User: The target is a type II toxin-antitoxin system RelE/ParE family toxin from Mobiluncus.

Target sequence: MFIAPLAERQIDAIYAYLASALLVPETAIEIVDAIEEGILSLEVMPNQGALRKTGAYAGQYRQMFAGRFVIMYWVDDAARTVMVVAVKHTLQDF

Starting antibody Fv, numbered sequentially along each chain: VH: EVQLVESGGGLVQPGGSLRLSCAASGFTLRTYEIHWVRQAPGKGLEWVASILPAMGLTYYADSVKGRFTISADTSKNTAYLQMNSLRAEDTAVYYCARLGGLRPGDYDDRMYWGQGTLVTVSS VL: DIQMTQSPSSLSASVGDRVTITCRASQSILNYLAWYQQKPGKAPKLLIYSASSLESGVPSRFSGSRSGTDFTLTISSLQPEDFATYYCQQYLITPLTFGQGTKVEIK

Computed backbone of the complex, before any changes:
Amino acid sequence: MFIAPLAERQIDAIYAYLASALLVPETAIEIVDAIEEGILSLEVMPNQGALRKTGAYAGQYRQMFAGRFVIMYWVDDAARTVMVVAVKHTLQDF
Amino acid sequence: EVQLVESGGGLVQPGGSLRLSCAASGFTLRTYEIHWVRQAPGKGLEWVASILPAMGLTYYADSVKGRFTISADTSKNTAYLQMNSLRAEDTAVYYCARLGGLRPGDYDDRMYWGQGTLVTVSS
Amino acid sequence: DIQMTQSPSSLSASVGDRVTITCRASQSILNYLAWYQQKPGKAPKLLIYSASSLESGVPSRFSGSRSGTDFTLTISSLQPEDFATYYCQQYLITPLTFGQGTKVEIK
Repeated sequence: MFIAPLAERQIDAIYAYLASALLVPETAIEIVDAIEEGILSLEVMPNQGALRKTGAYAGQYRQMFAGRFVIMYWVDDAARTVMVVAVKHTLQDF
Repeated sequence: EVQLVESGGGLVQPGGSLRLSCAASGFTLRTYEIHWVRQAPGKGLEWVASILPAMGLTYYADSVKGRFTISADTSKNTAYLQMNSLRAEDTAVYYCARLGGLRPGDYDDRMYWGQGTLVTVSS
Repeated sequence: DIQMTQSPSSLSASVGDRVTITCRASQSILNYLAWYQQKPGKAPKLLIYSASSLESGVPSRFSGSRSGTDFTLTISSLQPEDFATYYCQQYLITPLTFGQGTKVEIK
């Protein structure tokens, strides 16, 4: 399991916003824990996320949901690992 | 070792278009964040746009949304900034910069900058 | 958007002086803060990343620190080559944002 630096910064940004801007640090911890638990589940069930069907990366990587957040990842079959590449709110796009 | 070389700056009239290039060497551009940052003469630094080529993700400052398009050609290890509907306030030195890294072992918290290319928008 | 408020906007100092520049983030950015030095006609040069980590080749008279959302760049003994403009920058989330800059001039 590898988590890209972009995904780490995005998780940290979610925490920092909830904890410091919205002043709900216990909720921030719960949401980050749910995201991390979702990521860890990919070690057991790497293909649970739906393949992306459109765009430049169609068929290359998958997405799964942790509450209102989407986790974008791909499965590196050669290395037998999951690569988490982004974490975003479901209402945010690119 | 890591190098970013911007090109394509010049003089253009308001309403005109220009395409900037950022040629990368010493690293594979596809797996890094590439940012454009500009600096108007005598002013501070302003972030303009970002691309994550491996993921096809792009981000834009509000001041340039709808007018500028960031893209990358990974086969040429080059990023681009297409600037349309240019205005006098777009006059600046435009820097290309690298941040992050998506693959294990590529992570870098340090932003590496090119030398910049001057864009002048004037009648 | 995260605003970076940098102060002072300029200062005059003598060689050998201790110089302190501050930067405040409008919300928590953890340690995702960089300091840059810029000389006229040149690209910004990285001094400090991760709030307090010194970039390779940067003299040890430069240091960075964090207290909550307040960040400080310190030059312990100002040298002739340190007269420049300094910027802080957060890189936690887009839009990436910079402080307005601090011009350090010779007295």

Advisor: All structures and binding changes here are computed predictions, not laboratory measurements.

User: What happens with heavy Gly56→Leu and Leu57→Arg, plus light Leu30→Arg and Leu92→Pro?

Advisor: The variant underperforms the starting design in silico and has no reliable pose. Heavy Leu57 packs against target Phe94, and both light leucines against target Asp12; arginine's charge or proline's rigidity may disrupt this.

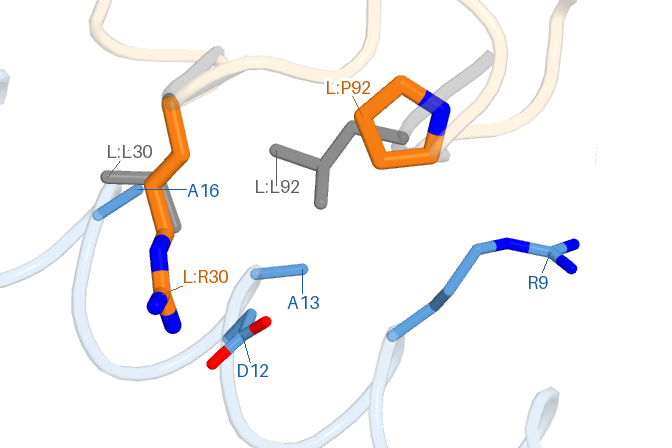
Light Leu92→Pro and Leu30→Arg (old gray, new orange), overlaid on the earlier pose near target Arg9, Asp12 and Ala13 (blue). The close-ups each come from a single predicted structure, whose polar contacts are dashed; a bond that most other predictions lack is treated as absent in the text.

User: And heavy Arg30→Lys with light Ile93→Leu?

Advisor: The modelled interface deteriorates, leaving the new contacts uncertain. Both mutations are conservative, but light Ile93 rests on target Ala13, where side-chain branching may matter.

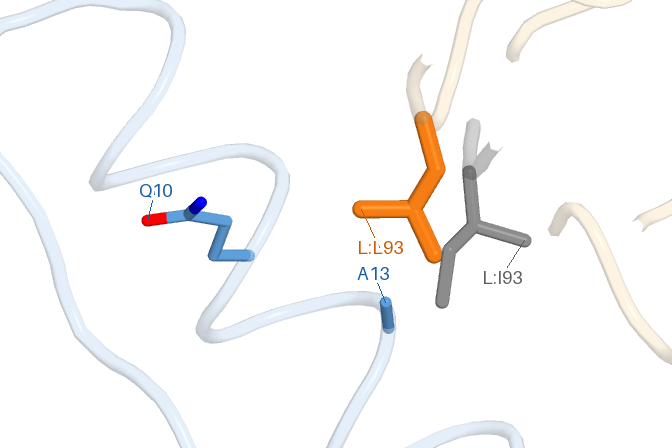
Light Ile93→Leu beside target Gln10 and Ala13.

User: What about heavy Tyr59→Val and Gly101→Asp with light Tyr91→Phe?

Advisor: This is a poorer predicted binder, without a dependable pose. Phenylalanine could keep light Tyr91's backbone hydrogen bond to target Arg9, so the heavy mutations may be responsible, perhaps through crowding near target Pro5.

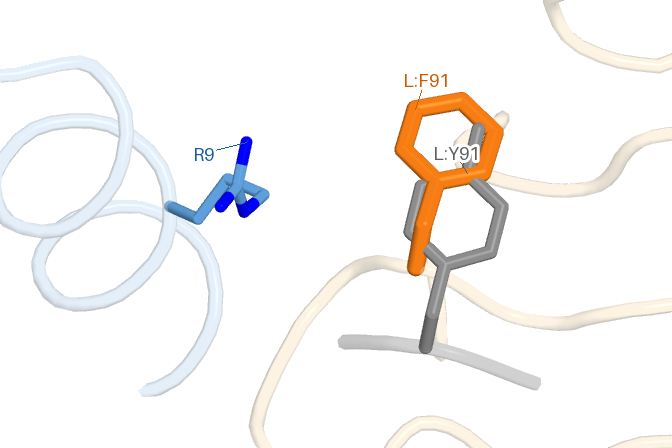
Light Tyr91→Phe beside target Arg9.

User: Heavy Pro53→Ser, Arg103→Ser and Pro104→Glu?

Advisor: Together they underperform in silico. The variant cannot be placed confidently, but heavy Pro104 originally lies against target Phe2 and Met83, a hydrophobic patch that probably disfavors glutamate.

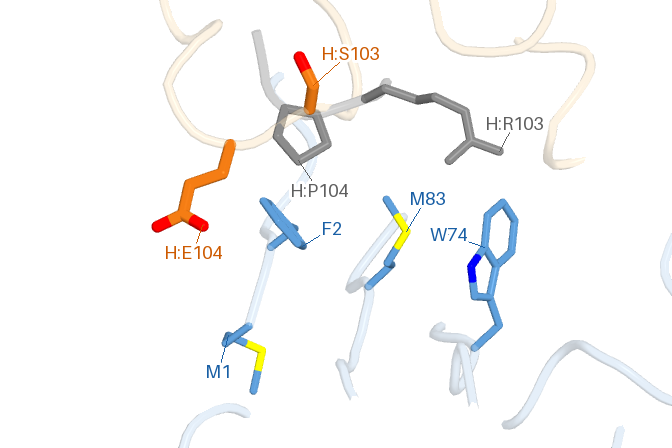
Heavy Pro104→Glu and Arg103→Ser near target Phe2, Trp74 and Met83.

User: How about heavy Glu33→Asp, Leu52→Gly and Leu99→Ala, with light Ser28→Arg?

Advisor: The modelled interface deteriorates, and no clear pose emerges. Shortening heavy Glu33 may strain its salt bridge to target Arg9, while glycine removes the heavy Leu52 side chain that meets target Leu6.

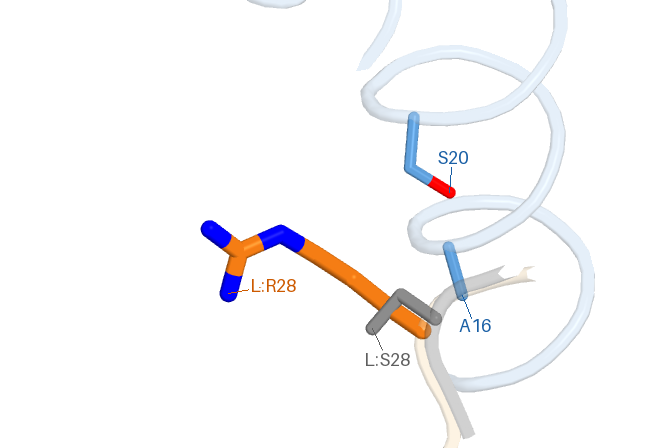
Light Ser28→Arg, overlaid on the earlier pose near target Ala16 and Ser20.

User: Heavy Leu52→Phe, Pro53→Leu, Leu57→Arg and Gly101→Lys?

Advisor: They make a poorer predicted binder whose placement is uncertain. Every side chain grows, possibly overcrowding the surface where heavy Leu52 and Leu57 meet target Leu6 and Phe94.

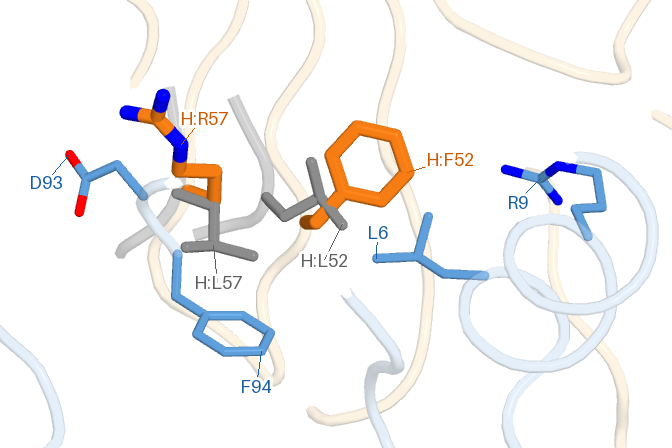
Heavy Leu57→Arg and Leu52→Phe near target Leu6, Arg9, Asp93 and Phe94.

User: What do heavy Glu33→Asp and Met55→Phe do alongside light Leu92→Tyr?

Advisor: The combination underperforms in silico, with no trustworthy pose. Aromatic rings may fit poorly where heavy Met55 meets target Met72 and Val85, or light Leu92 meets target Asp12 and Ala13. The salt bridge may also suffer.

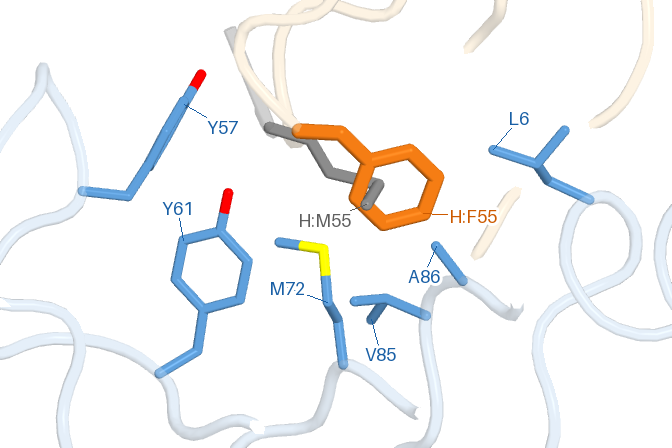
Heavy Met55→Phe, overlaid on the earlier pose near target Tyr57, Met72 and Val85.

User: Heavy Arg30→Ser, Pro53→Ser, Ala54→Gly and Gly105→Glu?

Advisor: This round gives a poorer predicted binder with unresolved contacts. Heavy Pro53 and Ala54 hydrogen-bond to target Tyr57 through their backbones, so a looser loop could be responsible, as could the added charge at heavy 105.

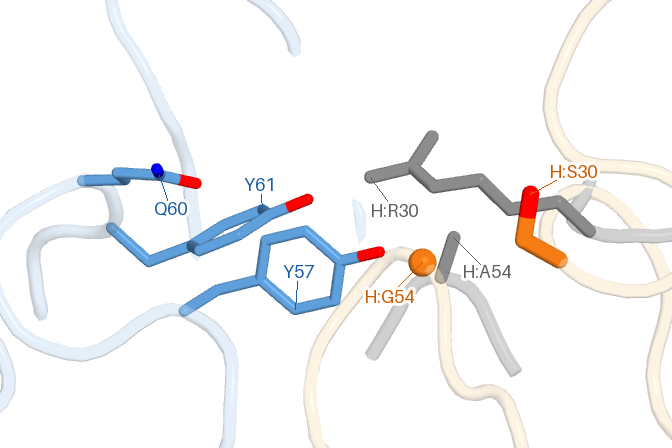
Heavy Ala54→Gly and Arg30→Ser near target Tyr57, Gln60 and Tyr61.

User: And heavy Leu102→Lys with light Ile93→Ser?

Advisor: The modelled interface deteriorates and the pose becomes doubtful. Heavy Leu102 grazes target Ala4, Pro5, Leu6 and Met83, and light Ile93 contacts target Ala13. These nonpolar surroundings probably disfavor polar replacements.

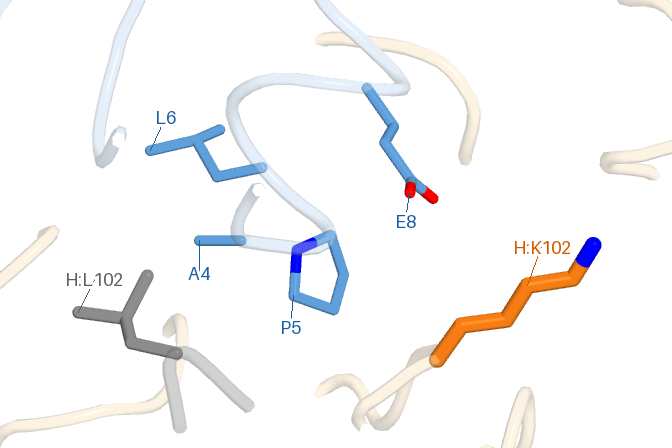
Heavy Leu102→Lys, overlaid on the earlier pose near target Ala4, Pro5 and Leu6.

User: Heavy Arg30→Ser, Pro104→Ile and Tyr107→Glu, plus light Thr94→Ser?

Advisor: The variant underperforms in silico, so the starting design remains the incumbent. Its new contacts are unclear, but it may lose heavy Tyr107's packing on target Pro5 and heavy Pro104's fit against target Phe2 and Met83.

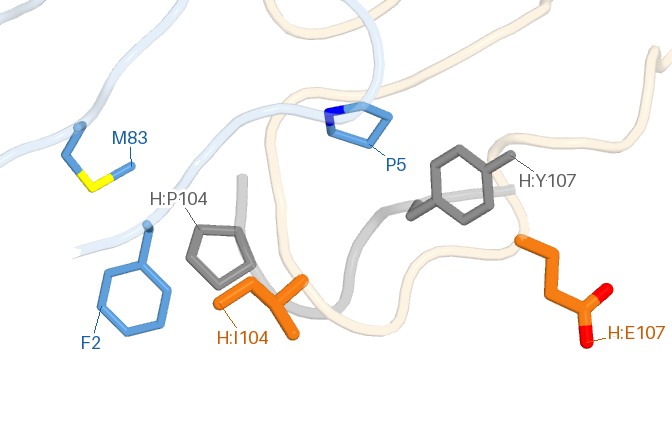
Heavy Pro104→Ile and Tyr107→Glu, overlaid on the earlier pose near target Phe2, Pro5 and Met83.

User: What about heavy Thr31→Ser, Gly56→Asp and Tyr59→Asn?

Advisor: The modelled interface improves, and all three enter the incumbent. Heavy Asp56 packs against target Tyr57, which glycine only grazed, while heavy Ser31 and Asn59 make no lasting contact. Elsewhere, heavy Leu99 and Leu102 gain packing on target Arg9 and Val85, although heavy Leu52 loses its packing on target Leu6 and light Ser28 its hydrogen bond to target Ser20. The aspartate plausibly helps, but its effect is not isolated.

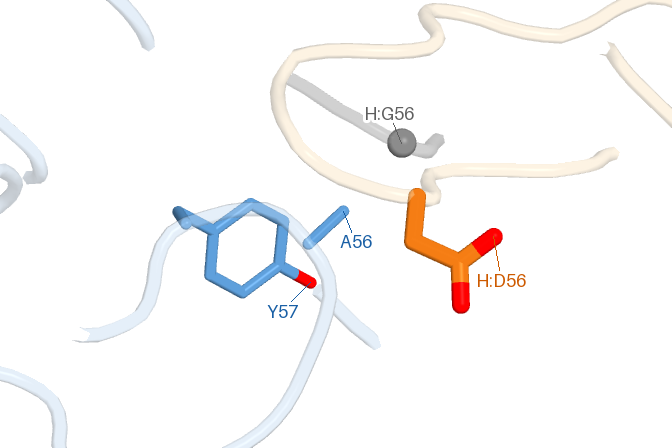
Heavy Gly56→Asp beside target Ala56 and Tyr57.

User: Heavy Arg30→Ser, Ala54→Gly, Asp56→Gly and Arg103→Asn?

Advisor: This is a far poorer predicted binder than the new incumbent, with no reliable pose. Heavy Arg30 and Ala54 only brush the target, whereas heavy Asp56 and Arg103 pack against target Tyr57 and Trp74, making those the likelier losses.

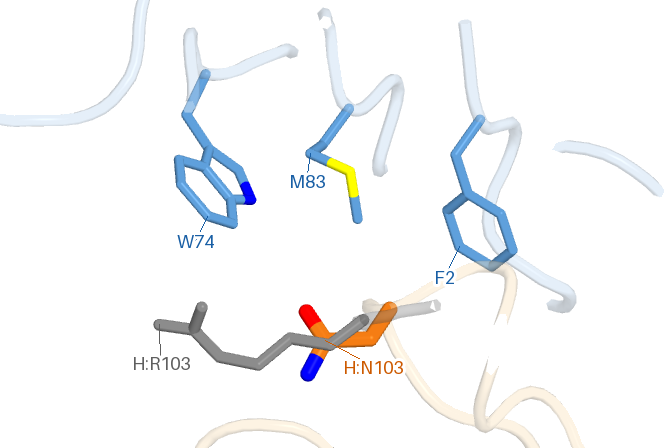
Heavy Arg103→Asn, overlaid on the earlier pose near target Phe2, Trp74 and Met83.

User: And just heavy Arg30→Ser and Ala54→Gly?

Advisor: The pair outperforms the incumbent in silico and is carried forward. Heavy Ser30 gives up faint contacts with target Ala56 and Gln60, and heavy Gly54 merely skims target Tyr57, so local contacts do not explain the gain. Further away, heavy Leu52 and Asn59 now pack against target Phe94, and light Thr94 hydrogen-bonds to its backbone, suggesting that the antibody settles differently. The previous round's drop therefore points to heavy Asp56→Gly, Arg103→Asn or both.

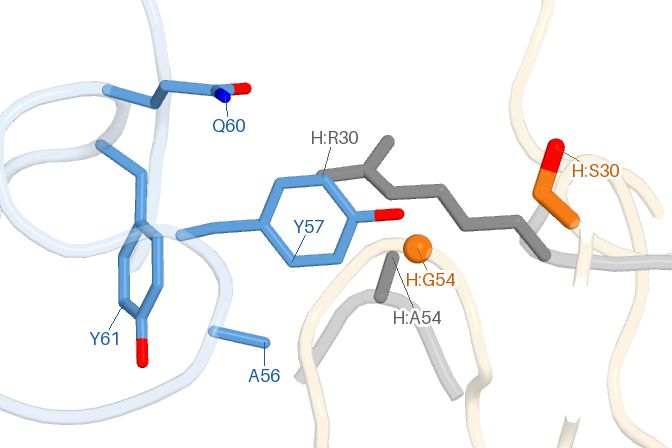
Heavy Ala54→Gly and Arg30→Ser near target Ala56, Tyr57, Gln60 and Tyr61.

User: What happens with heavy Arg103→Ser and Pro104→Glu?

Advisor: The modelled interface deteriorates sharply, leaving no convincing pose. Heavy Pro104 sits against target Phe2 and Met83, which heavy Arg103 also brushes. As in round four, this greasy patch seems ill suited to serine and glutamate.

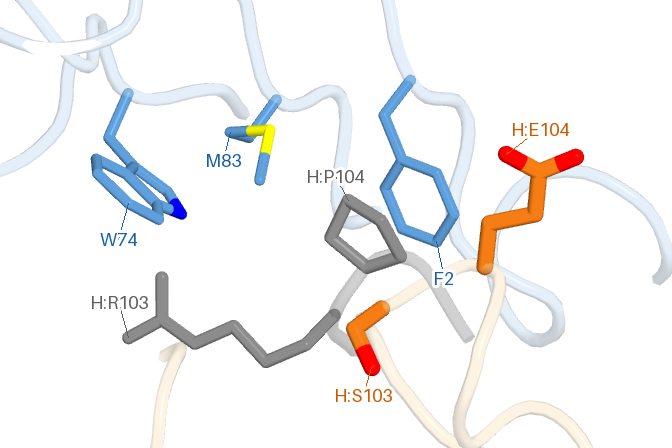
Heavy Pro104→Glu and Arg103→Ser, overlaid on the earlier pose near target Phe2, Trp74 and Met83.

User: Heavy Asp56→Asn and Gly101→Leu, with light Tyr91→Leu and Leu92→Pro?

Advisor: They underperform badly in silico, and the contacts become uncertain. Proline may distort the light-chain loop that hydrogen-bonds to target Arg9 and covers target Asp12 and Ala13, though any of the four could contribute.

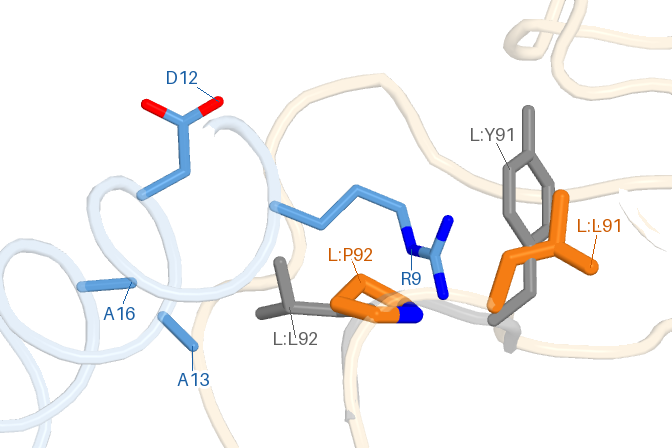
Light Leu92→Pro and Tyr91→Leu, overlaid on the earlier pose near target Arg9, Asp12 and Ala13.

User: How about heavy Leu99→Phe with light Tyr32→Ser?

Advisor: The result is a much poorer predicted binder without a settled pose. Light Tyr32 lies against target Arg9 and Asp12 and hydrogen-bonds to the latter; serine is probably too short for either job. Enlarging heavy Leu99 may also crowd target Arg9.

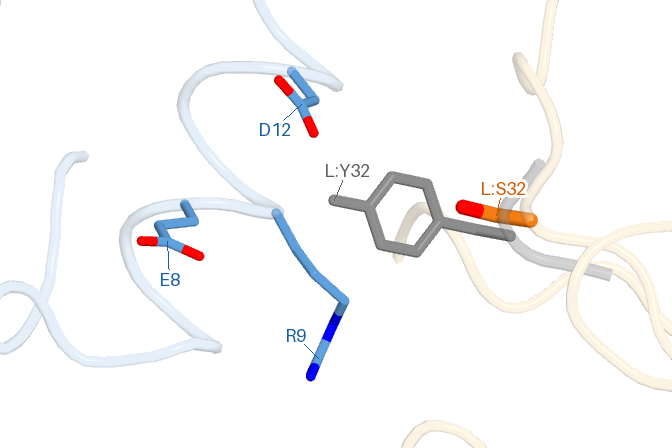
Light Tyr32→Ser near target Glu8, Arg9 and Asp12.

User: Heavy Leu29→Ile, Pro53→Ser and Asp109→Glu, with light Glu55→Gln?

Advisor: The modelled interface improves greatly, and all four are kept. Heavy Pro53 only skimmed target Tyr57, whereas serine makes a backbone-to-backbone hydrogen bond with target Ala56. Heavy Ser30 and Ser31 now hydrogen-bond to target Tyr57, with Ser30 also packing against it, while heavy Asn59 stops packing on target Phe94. Removing proline may let the backbone adapt, but the other three mutations, which lack steady target contacts, could help indirectly.

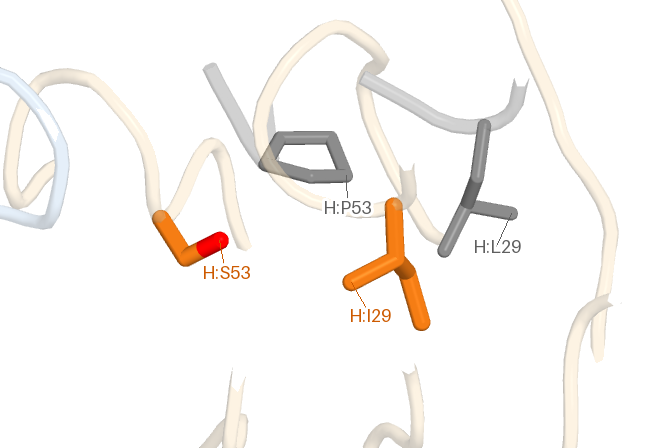
Heavy Pro53→Ser and Leu29→Ile, with no target residue close enough to draw.

User: Which design is best overall?

Advisor: That one, a far better predicted binder than the start. It carries heavy Leu29→Ile, Arg30→Ser, Thr31→Ser, Pro53→Ser, Ala54→Gly, Gly56→Asp, Tyr59→Asn and Asp109→Glu, plus light Glu55→Gln.

Its sequence: VH: EVQLVESGGGLVQPGGSLRLSCAASGFTISSYEIHWVRQAPGKGLEWVASILSGMDLTNYADSVKGRFTISADTSKNTAYLQMNSLRAEDTAVYYCARLGGLRPGDYDERMYWGQGTLVTVSS VL: DIQMTQSPSSLSASVGDRVTITCRASQSILNYLAWYQQKPGKAPKLLIYSASSLQSGVPSRFSGSRSGTDFTLTISSLQPEDFATYYCQQYLITPLTFGQGTKVEIK

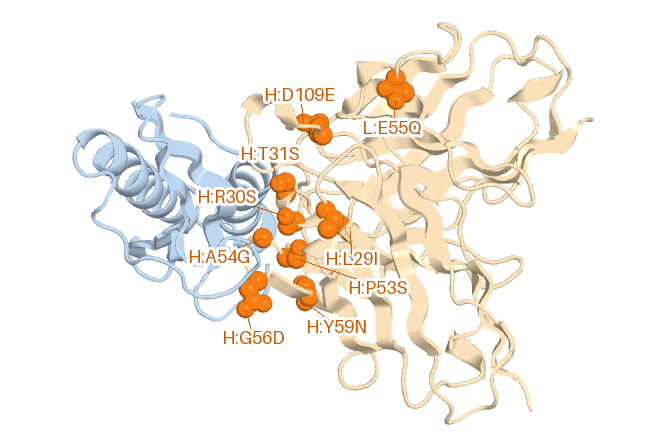
The final complex, with the target pale blue, the binder pale orange and the mutated side chains as orange spheres.

User: What does this target want from a binder?

Advisor: The predictions favor surrounding target Arg9, Asp12 and Ala13 with a salt-bridging glutamate at heavy 33, a hydrogen-bonding aromatic at light 32, and aliphatic side chains at heavy 99 and light 30, 92 and 93. They also favor largely nonpolar packing: heavy Met55 and Leu102 on target Val85, heavy Leu52 and Leu57 on target Phe94, heavy Pro104 and Tyr107 on target Phe2, and heavy Arg103's long side chain on target Trp74.

Around target Tyr57, they favor small residues, with serines at heavy 30, 31 and 53 and glycine at heavy 54, while heavy Asp56 hydrogen-bonds to target Thr54. Context matters, since three of those mutations underperform on the starting design when combined with heavy Gly105→Glu.

The predictions disfavor variants that put charges on the hydrophobic contacts, shorten heavy Glu33 or light Tyr32, or place proline at light 92, though each of these warnings rests on mutations made in combination.